A methionine flanked by glutamates sits on a helix at the heart of this site, beside a stretch of strands bearing hydrophobic and aromatic side chains. The target is a nucleotide modification associated domain-containing protein from Negativicutes, possibly just one domain of it.

Target sequence: MKTTTNTYRLPQTTTPEELEMNGIRILNFGDQVLLAGHCFSKGKDYWYGAAYTFTTKNHTCEGEVRLTAVSDKLFEDDGHAIEWAMKH

The starting design is a 94-residue minibinder that meets the target mainly through its helices 3 and 4.

Starting sequence: SMTEEERKKLREFLKVLLKDLEELEKEGVSKEELEKKMLEAIKEGAKIFSGKLREIFKRVAKQYVMFALEDNDSAAEAIQALKSRIKSKIKSLQ

Predicted starting complex, target first:
Amino acid sequence: MKTTTNTYRLPQTTTPEELEMNGIRILNFGDQVLLAGHCFSKGKDYWYGAAYTFTTKNHTCEGEVRLTAVSDKLFEDDGHAIEWAMKH
Amino acid sequence: SMTEEERKKLREFLKVLLKDLEELEKEGVSKEELEKKMLEAIKEGAKIFSGKLREIFKRVAKQYVMFALEDNDSAAEAIQALKSRIKSKIKSLQ
């Protein structure tokens, strides 16, 4: 079952080290890794928020995480995207 | 995770790549030539990393190149998208 619509083509399952390479900004937050991603729309930069949750007790940069939230709105900076992710 | 040295090298590589994209934009290259140049650049940038990180970089960078080409009708538009993404990444590496 797909639990989250993935309009930004984010990997469903990945690791924090892949997210660091993939995302613009990541933040470890409890059992989650929060992501601000970038998109370019009509000549302007926007950011989206996403949250990944660890699926195992291995909370290292190589531990498995699964996509659990993606914003359906765009933000004008990465800080707001991360703030959104913290709440979801 | 990237070491501080790897982060610094990636930042400098991306700055050079940004300038290369500006030149390709002026030349008016095709999507096919843009793809070729970007894939060559990814191979060069991958040398910054070793082992698992190198493979992660190649996969992620290739995905962004292919998305830019898929999402945009012209090479010029794809270049703008790539430049935008690269600028954002450079900023995040500081």

All structures and binding effects described here are computed predictions, not measurements. Each mutant is made from, and compared with, the incumbent, meaning the best design so far.

## Positions 49 and 64

What happens with F49Y in a binder loop and Y64G in helix 3? The pair is predicted to weaken binding and is dropped. Y49 still rests against target M21, but glycine gives up Y64's hydrogen bonds to target N22. That loss, or glycine's poor fit in helices, may be responsible, though neither replacement is tested alone.

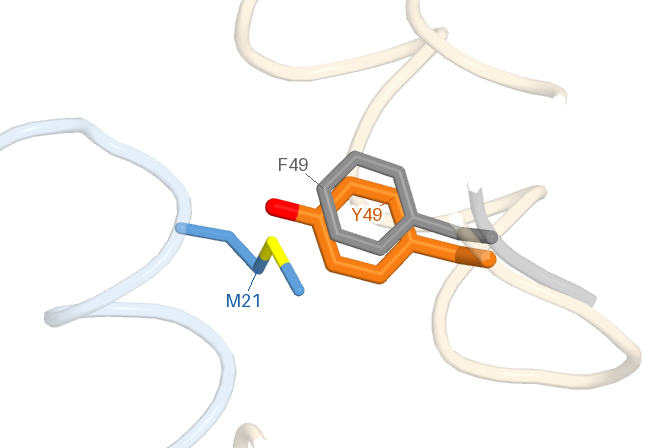
F49Y beside target M21, with the old side chain gray, the new one orange and target residues blue. Throughout, dashed lines are the polar contacts of just the one model drawn; the discussion ignores those that don't recur across predictions.

## Positions 64 and 84

How does Y64R fare alongside S84A in helix 4? This mutant is predicted to strengthen binding and becomes the incumbent. R64 still hydrogen-bonds to target N22, though no longer to its backbone. A84 stays against target F40 but gives up serine's hydrogen bonds to H38 and D45. These losses do not explain the gain, and neither replacement can be credited alone.

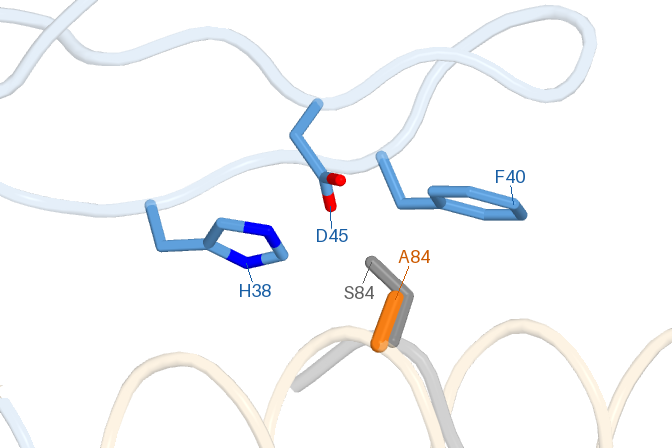
S84A with target H38, F40 and D45.

## Position 56

What does I56R do in helix 3? It is predicted to weaken binding greatly, so isoleucine stays. I56 lies against target E17, E18 and M21, whereas the mutant cannot be placed reliably on the target. Nearby glutamates might seem to invite arginine, but a snug hydrophobic fit probably matters more here.

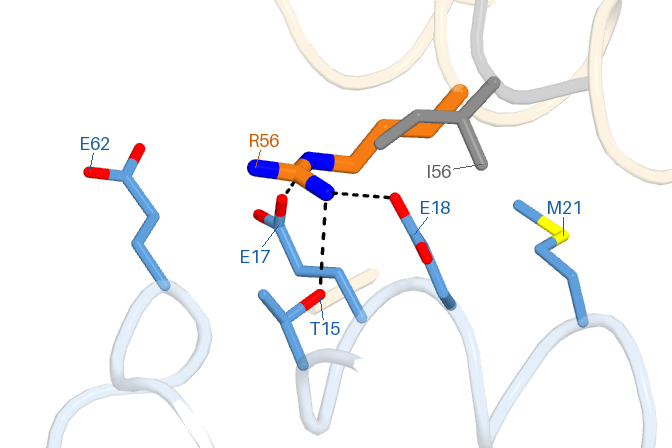
I56R with target T15, E17, E18, M21 and E62.

## Position 67

Does adding a hydroxyl through F67Y, in helix 3, matter? Predicted binding is about the same, and the incumbent stands. Either ring lies against R9 in a target loop, consistent with the way aromatic faces often pair with arginine.

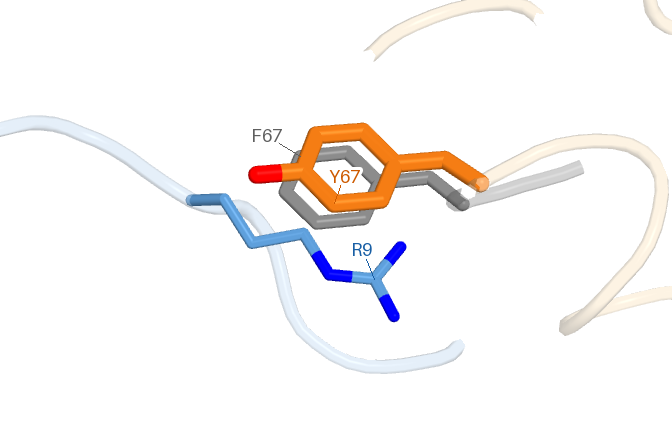
F67Y beside target R9.

## Positions 71 and 85

What comes of D71E in helix 3 with R85K in helix 4? Although both preserve charge, they are predicted to weaken binding sharply and are discarded. E71 retains the salt bridge to target R9. K85 loses arginine's hydrogen bond to the target's N22 backbone and engages H38. Lysine may be a poor substitute for the branched guanidinium group, but E71 could share the blame.

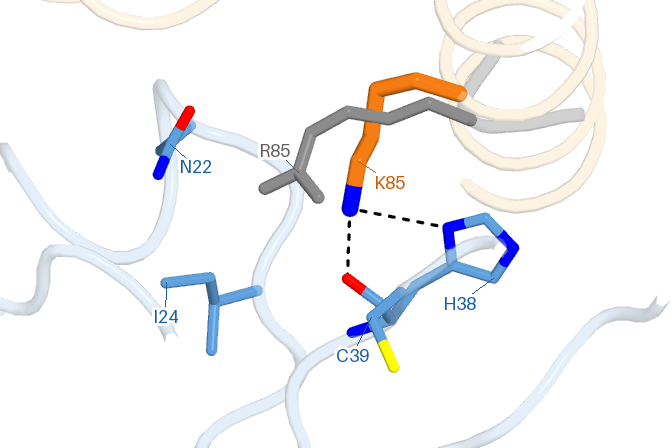
R85K with target N22, I24, H38 and C39.

## Glutamine at 67

How does the binder respond to F67Q? The replacement is predicted to weaken binding greatly, and F67 remains. Glutamine still touches target R9, so the contact alone does not explain the drop. Since tyrosine is tolerated, a broad aromatic face is plausibly what counts.

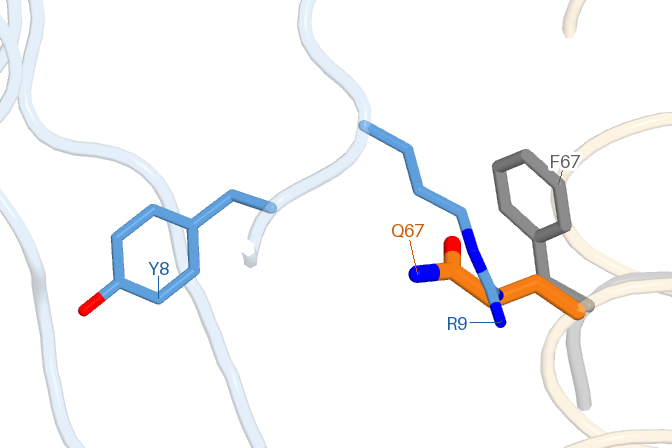
F67Q with target Y8 and R9.

## Position 1

What follows from S1Y at the binder's N-terminus? Binding is predicted to stay much as it is, so serine is kept. S1 only grazes the target, while tyrosine lies against its P16, E20, I26 and C61 and hydrogen-bonds to N28. The cost of ordering a loose chain end may cancel that extra contact.

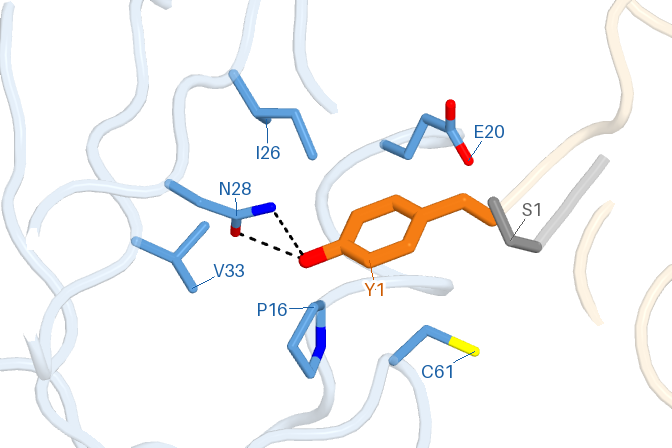
S1Y with target P16, E20, I26, N28, V33 and C61.

## Position 88

What is the effect of S88V in helix 4? It is predicted to strengthen binding and is carried forward. Where serine touches target H38, valine also reaches I24 and W47, and binder K89 gains a hydrogen bond to the target's M21 backbone. A compact nonpolar side chain seems to suit this largely hydrophobic strand surface.

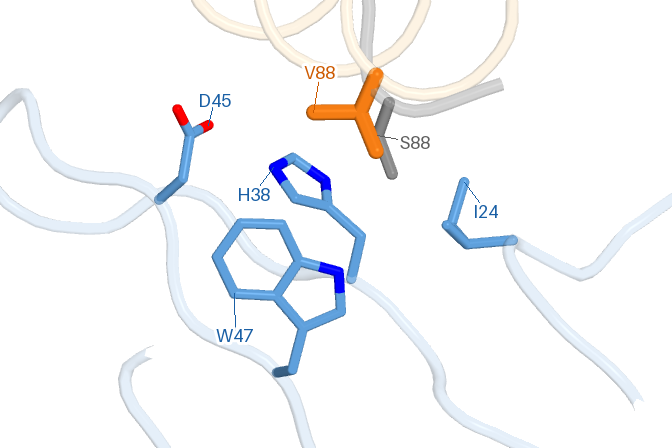
S88V with target I24, H38, D45 and W47.

## Positions 1 and 88

And if S1Y is combined with V88N? Together they are predicted to weaken binding, and neither is kept. Y1 makes the same contacts as before, while N88 touches target I24 and W47 but loses H38. Because S1Y was neutral earlier, the polar amide at 88 is the likelier cause.

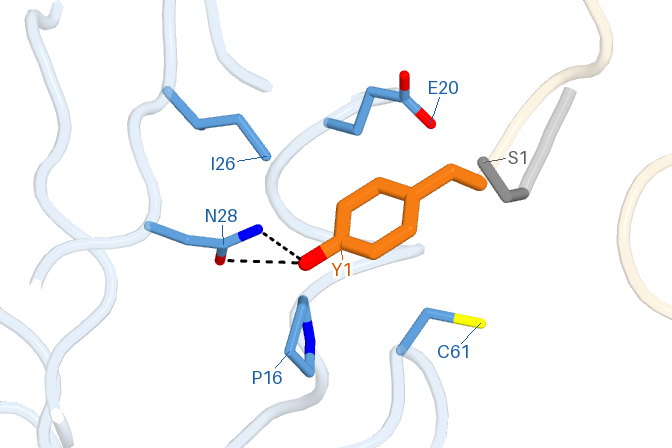
S1Y with target P16, E20, I26, N28 and C61.

## Positions 60 and 81

Where do V60N in helix 3 and A81F in helix 4 lead? The mutant is predicted to weaken binding and is set aside. N60 trades valine's contact with target M21 for hydrogen bonds to E18 and N22. F81 settles against target F40, which alanine hardly reaches. Lost cover over the methionine or crowding by the new ring could each be at fault.

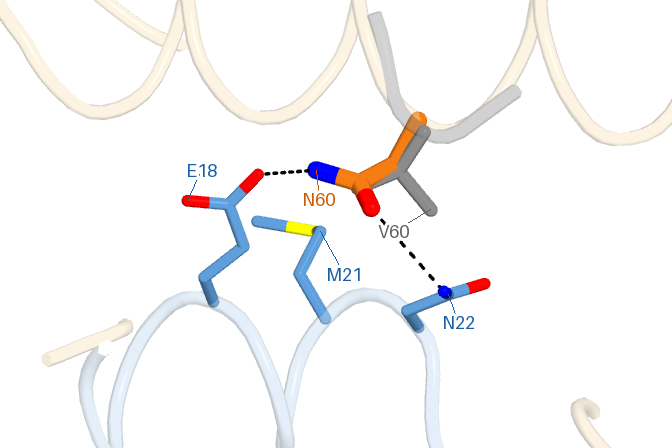
V60N with target E18, M21 and N22.

## Tyrosine at 67

How does F67Y behave now that the binder carries V88? Again it leaves predicted binding essentially unchanged and is not adopted. Tyrosine takes phenylalanine's place against target R9, with no apparent benefit from the hydroxyl.

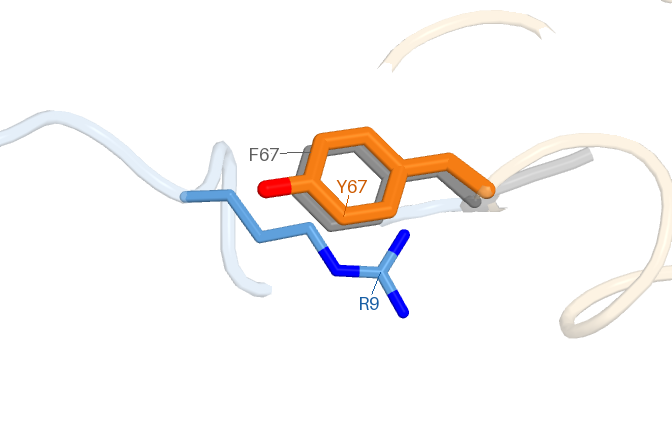
F67Y next to target R9.

## Positions 67 and 88

What about F67Q together with V88G? This pair is predicted to weaken binding severely, and the incumbent stays. No trustworthy model of the complex emerges, so the new contacts are unknown. F67Q was already very costly alone, and removing the valine that meets target I24, H38 and W47 may add to the damage.

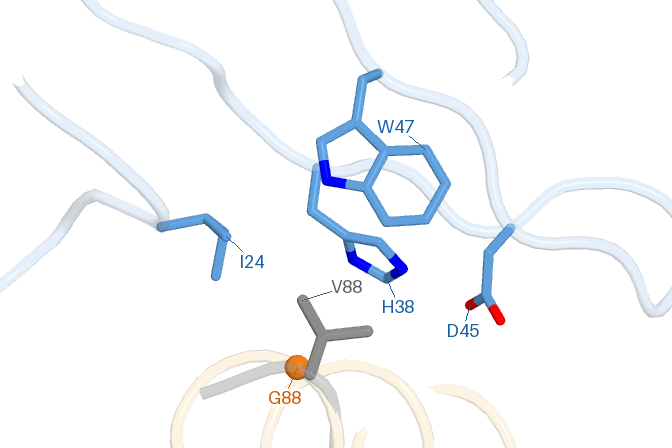
V88G laid onto the earlier design's pose, with target I24, H38, D45 and W47.

## Positions 56 and 81

How does I56L do when paired with A81F? Binding is predicted to weaken greatly, so both are rejected. Leucine touches target E17, E18 and M21 as isoleucine does, and F81 meets target F40. Elsewhere, binder M2 and R7 lose target E20, and binder V88 loses target I24. The altered shapes may shift how the binder sits, but their separate effects are unknown.

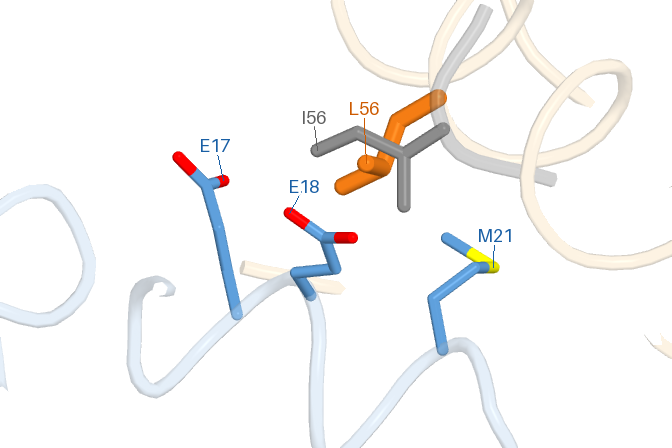
I56L with target E17, E18 and M21.

## Positions 88 and 89

What do the helix 4 neighbours V88I and K89D bring? They are predicted to weaken binding and are not retained. I88 keeps target H38 and W47 but loses I24. D89 gives up lysine's hydrogen bonds to the target backbone at E20, M21 and G23. Aspartate is short and cannot donate to backbone carbonyls, a plausible cause, although the bulkier I88 may contribute.

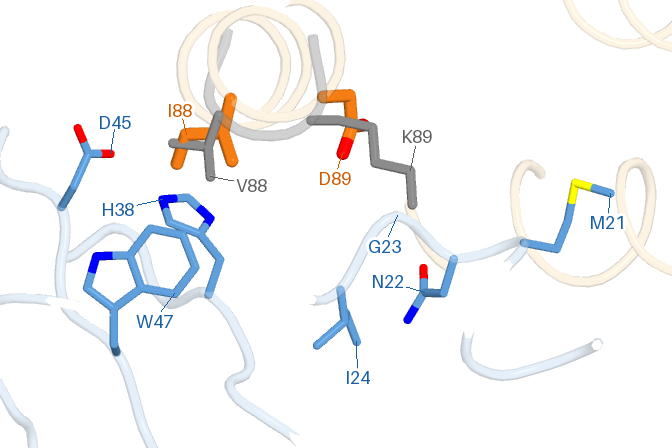
V88I and K89D with target M21, N22, G23, I24, H38, D45 and W47.

## Position 57

What changes with F57M in helix 3? The replacement is predicted to weaken binding, leaving the incumbent in place. M57 still touches target M21, but binder F49 and K89 lose their contacts with that residue, and the salt bridge from binder R7 to target E20 disappears. The rigid ring may help organize the surrounding interface.

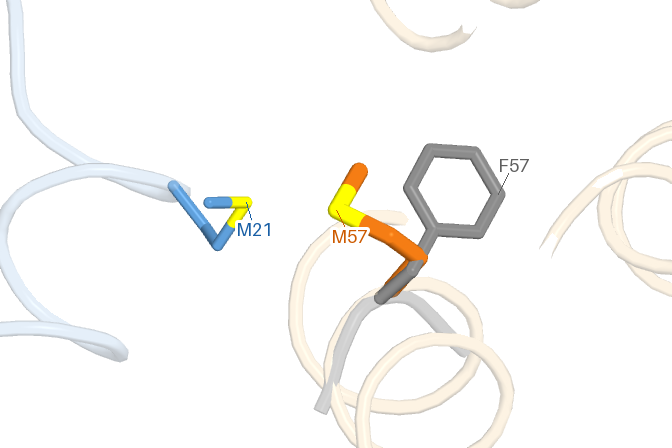
F57M beside target M21.

## Position 52

How does K52R, in helix 3, turn out? It is predicted to strengthen binding, making this mutant the incumbent. Arginine preserves lysine's salt bridges to target E17 and E62 and also packs against both. Its broader charged group probably fits these glutamates more closely.

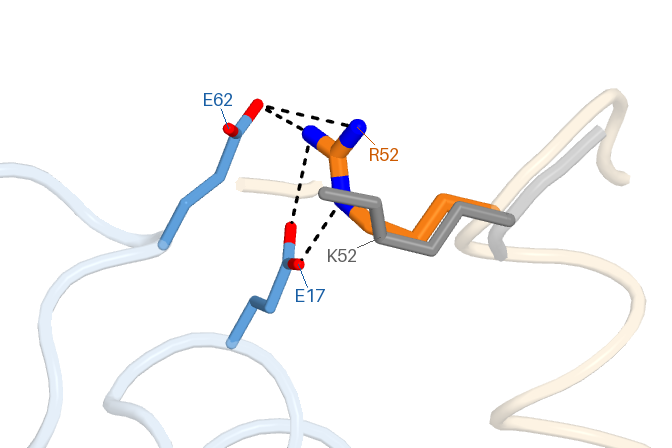
K52R with target E17 and E62.

## Positions 67 and 85

What results from F67Y with R85Y? Binding is predicted to hold about level, and neither is adopted. Y67 stays against target R9. Y85 keeps the hydrogen bond to the target's N22 backbone and exchanges the one to H38 for packing on I24 and H38. The earlier lysine mutant lost the N22 bond, which hints that this contact matters more than charge.

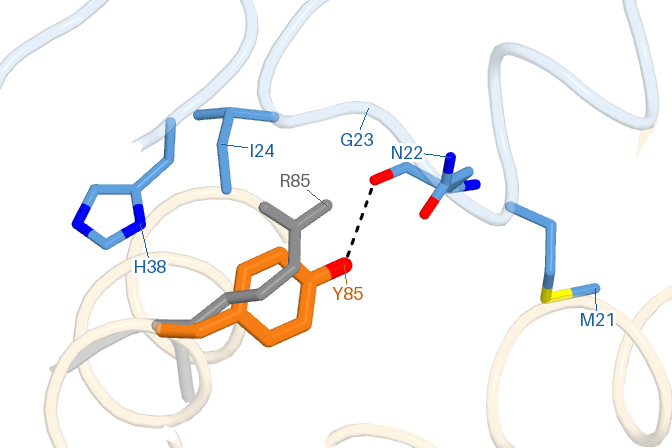
R85Y with target M21, N22, G23, I24 and H38.

## What the target favors

The best design overall carries K52R, Y64R, S84A and S88V, which together are predicted to strengthen binding greatly over the start, with a confidently modelled interface.

Final sequence: SMTEEERKKLREFLKVLLKDLEELEKEGVSKEELEKKMLEAIKEGAKIFSGRLREIFKRVAKQRVMFALEDNDSAAEAIQALKARIKVKIKSLQ

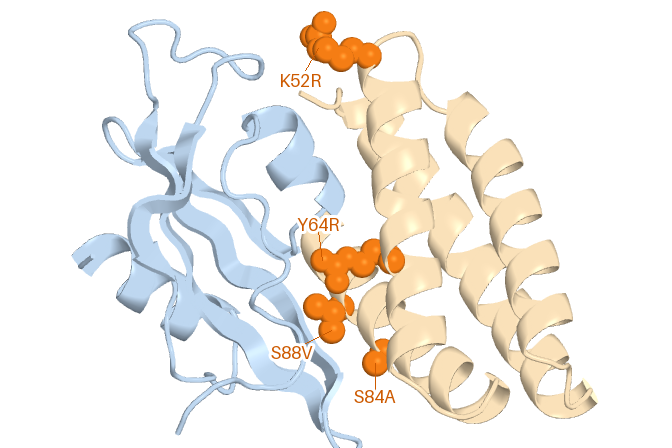
The final complex, with the target pale blue, the binder pale orange and side chains that differ from the start as orange spheres.

Around target M21, the predictions favor a hydrophobic cluster of binder F49, I56, F57 and V60. Positive charges border it: binder R52 pairs with target E17 and E62, R59 with E18, and R7 with E20. Target R9 is best met by phenylalanine or tyrosine at binder position 67, with D71 supplying a salt bridge.

On the target's strands, the predictions favor valine at binder position 88 against I24, H38 and W47. Binder A84 near target F40 and R64 near target N22 are supported only as a pair. The target's exposed backbone appears to suit long hydrogen-bond donors on the binder, arginine or tyrosine at 85 and lysine at 89.

The clearest binder replacements to avoid are arginine at 56 and those that remove the ring at 57 or 67. Paired replacements also caution against glycine in the contacting helices, asparagine at 60 or 88, phenylalanine at 81 and aspartate at 89. Neither extra contacts nor conservative chemistry guarantees stronger predicted binding.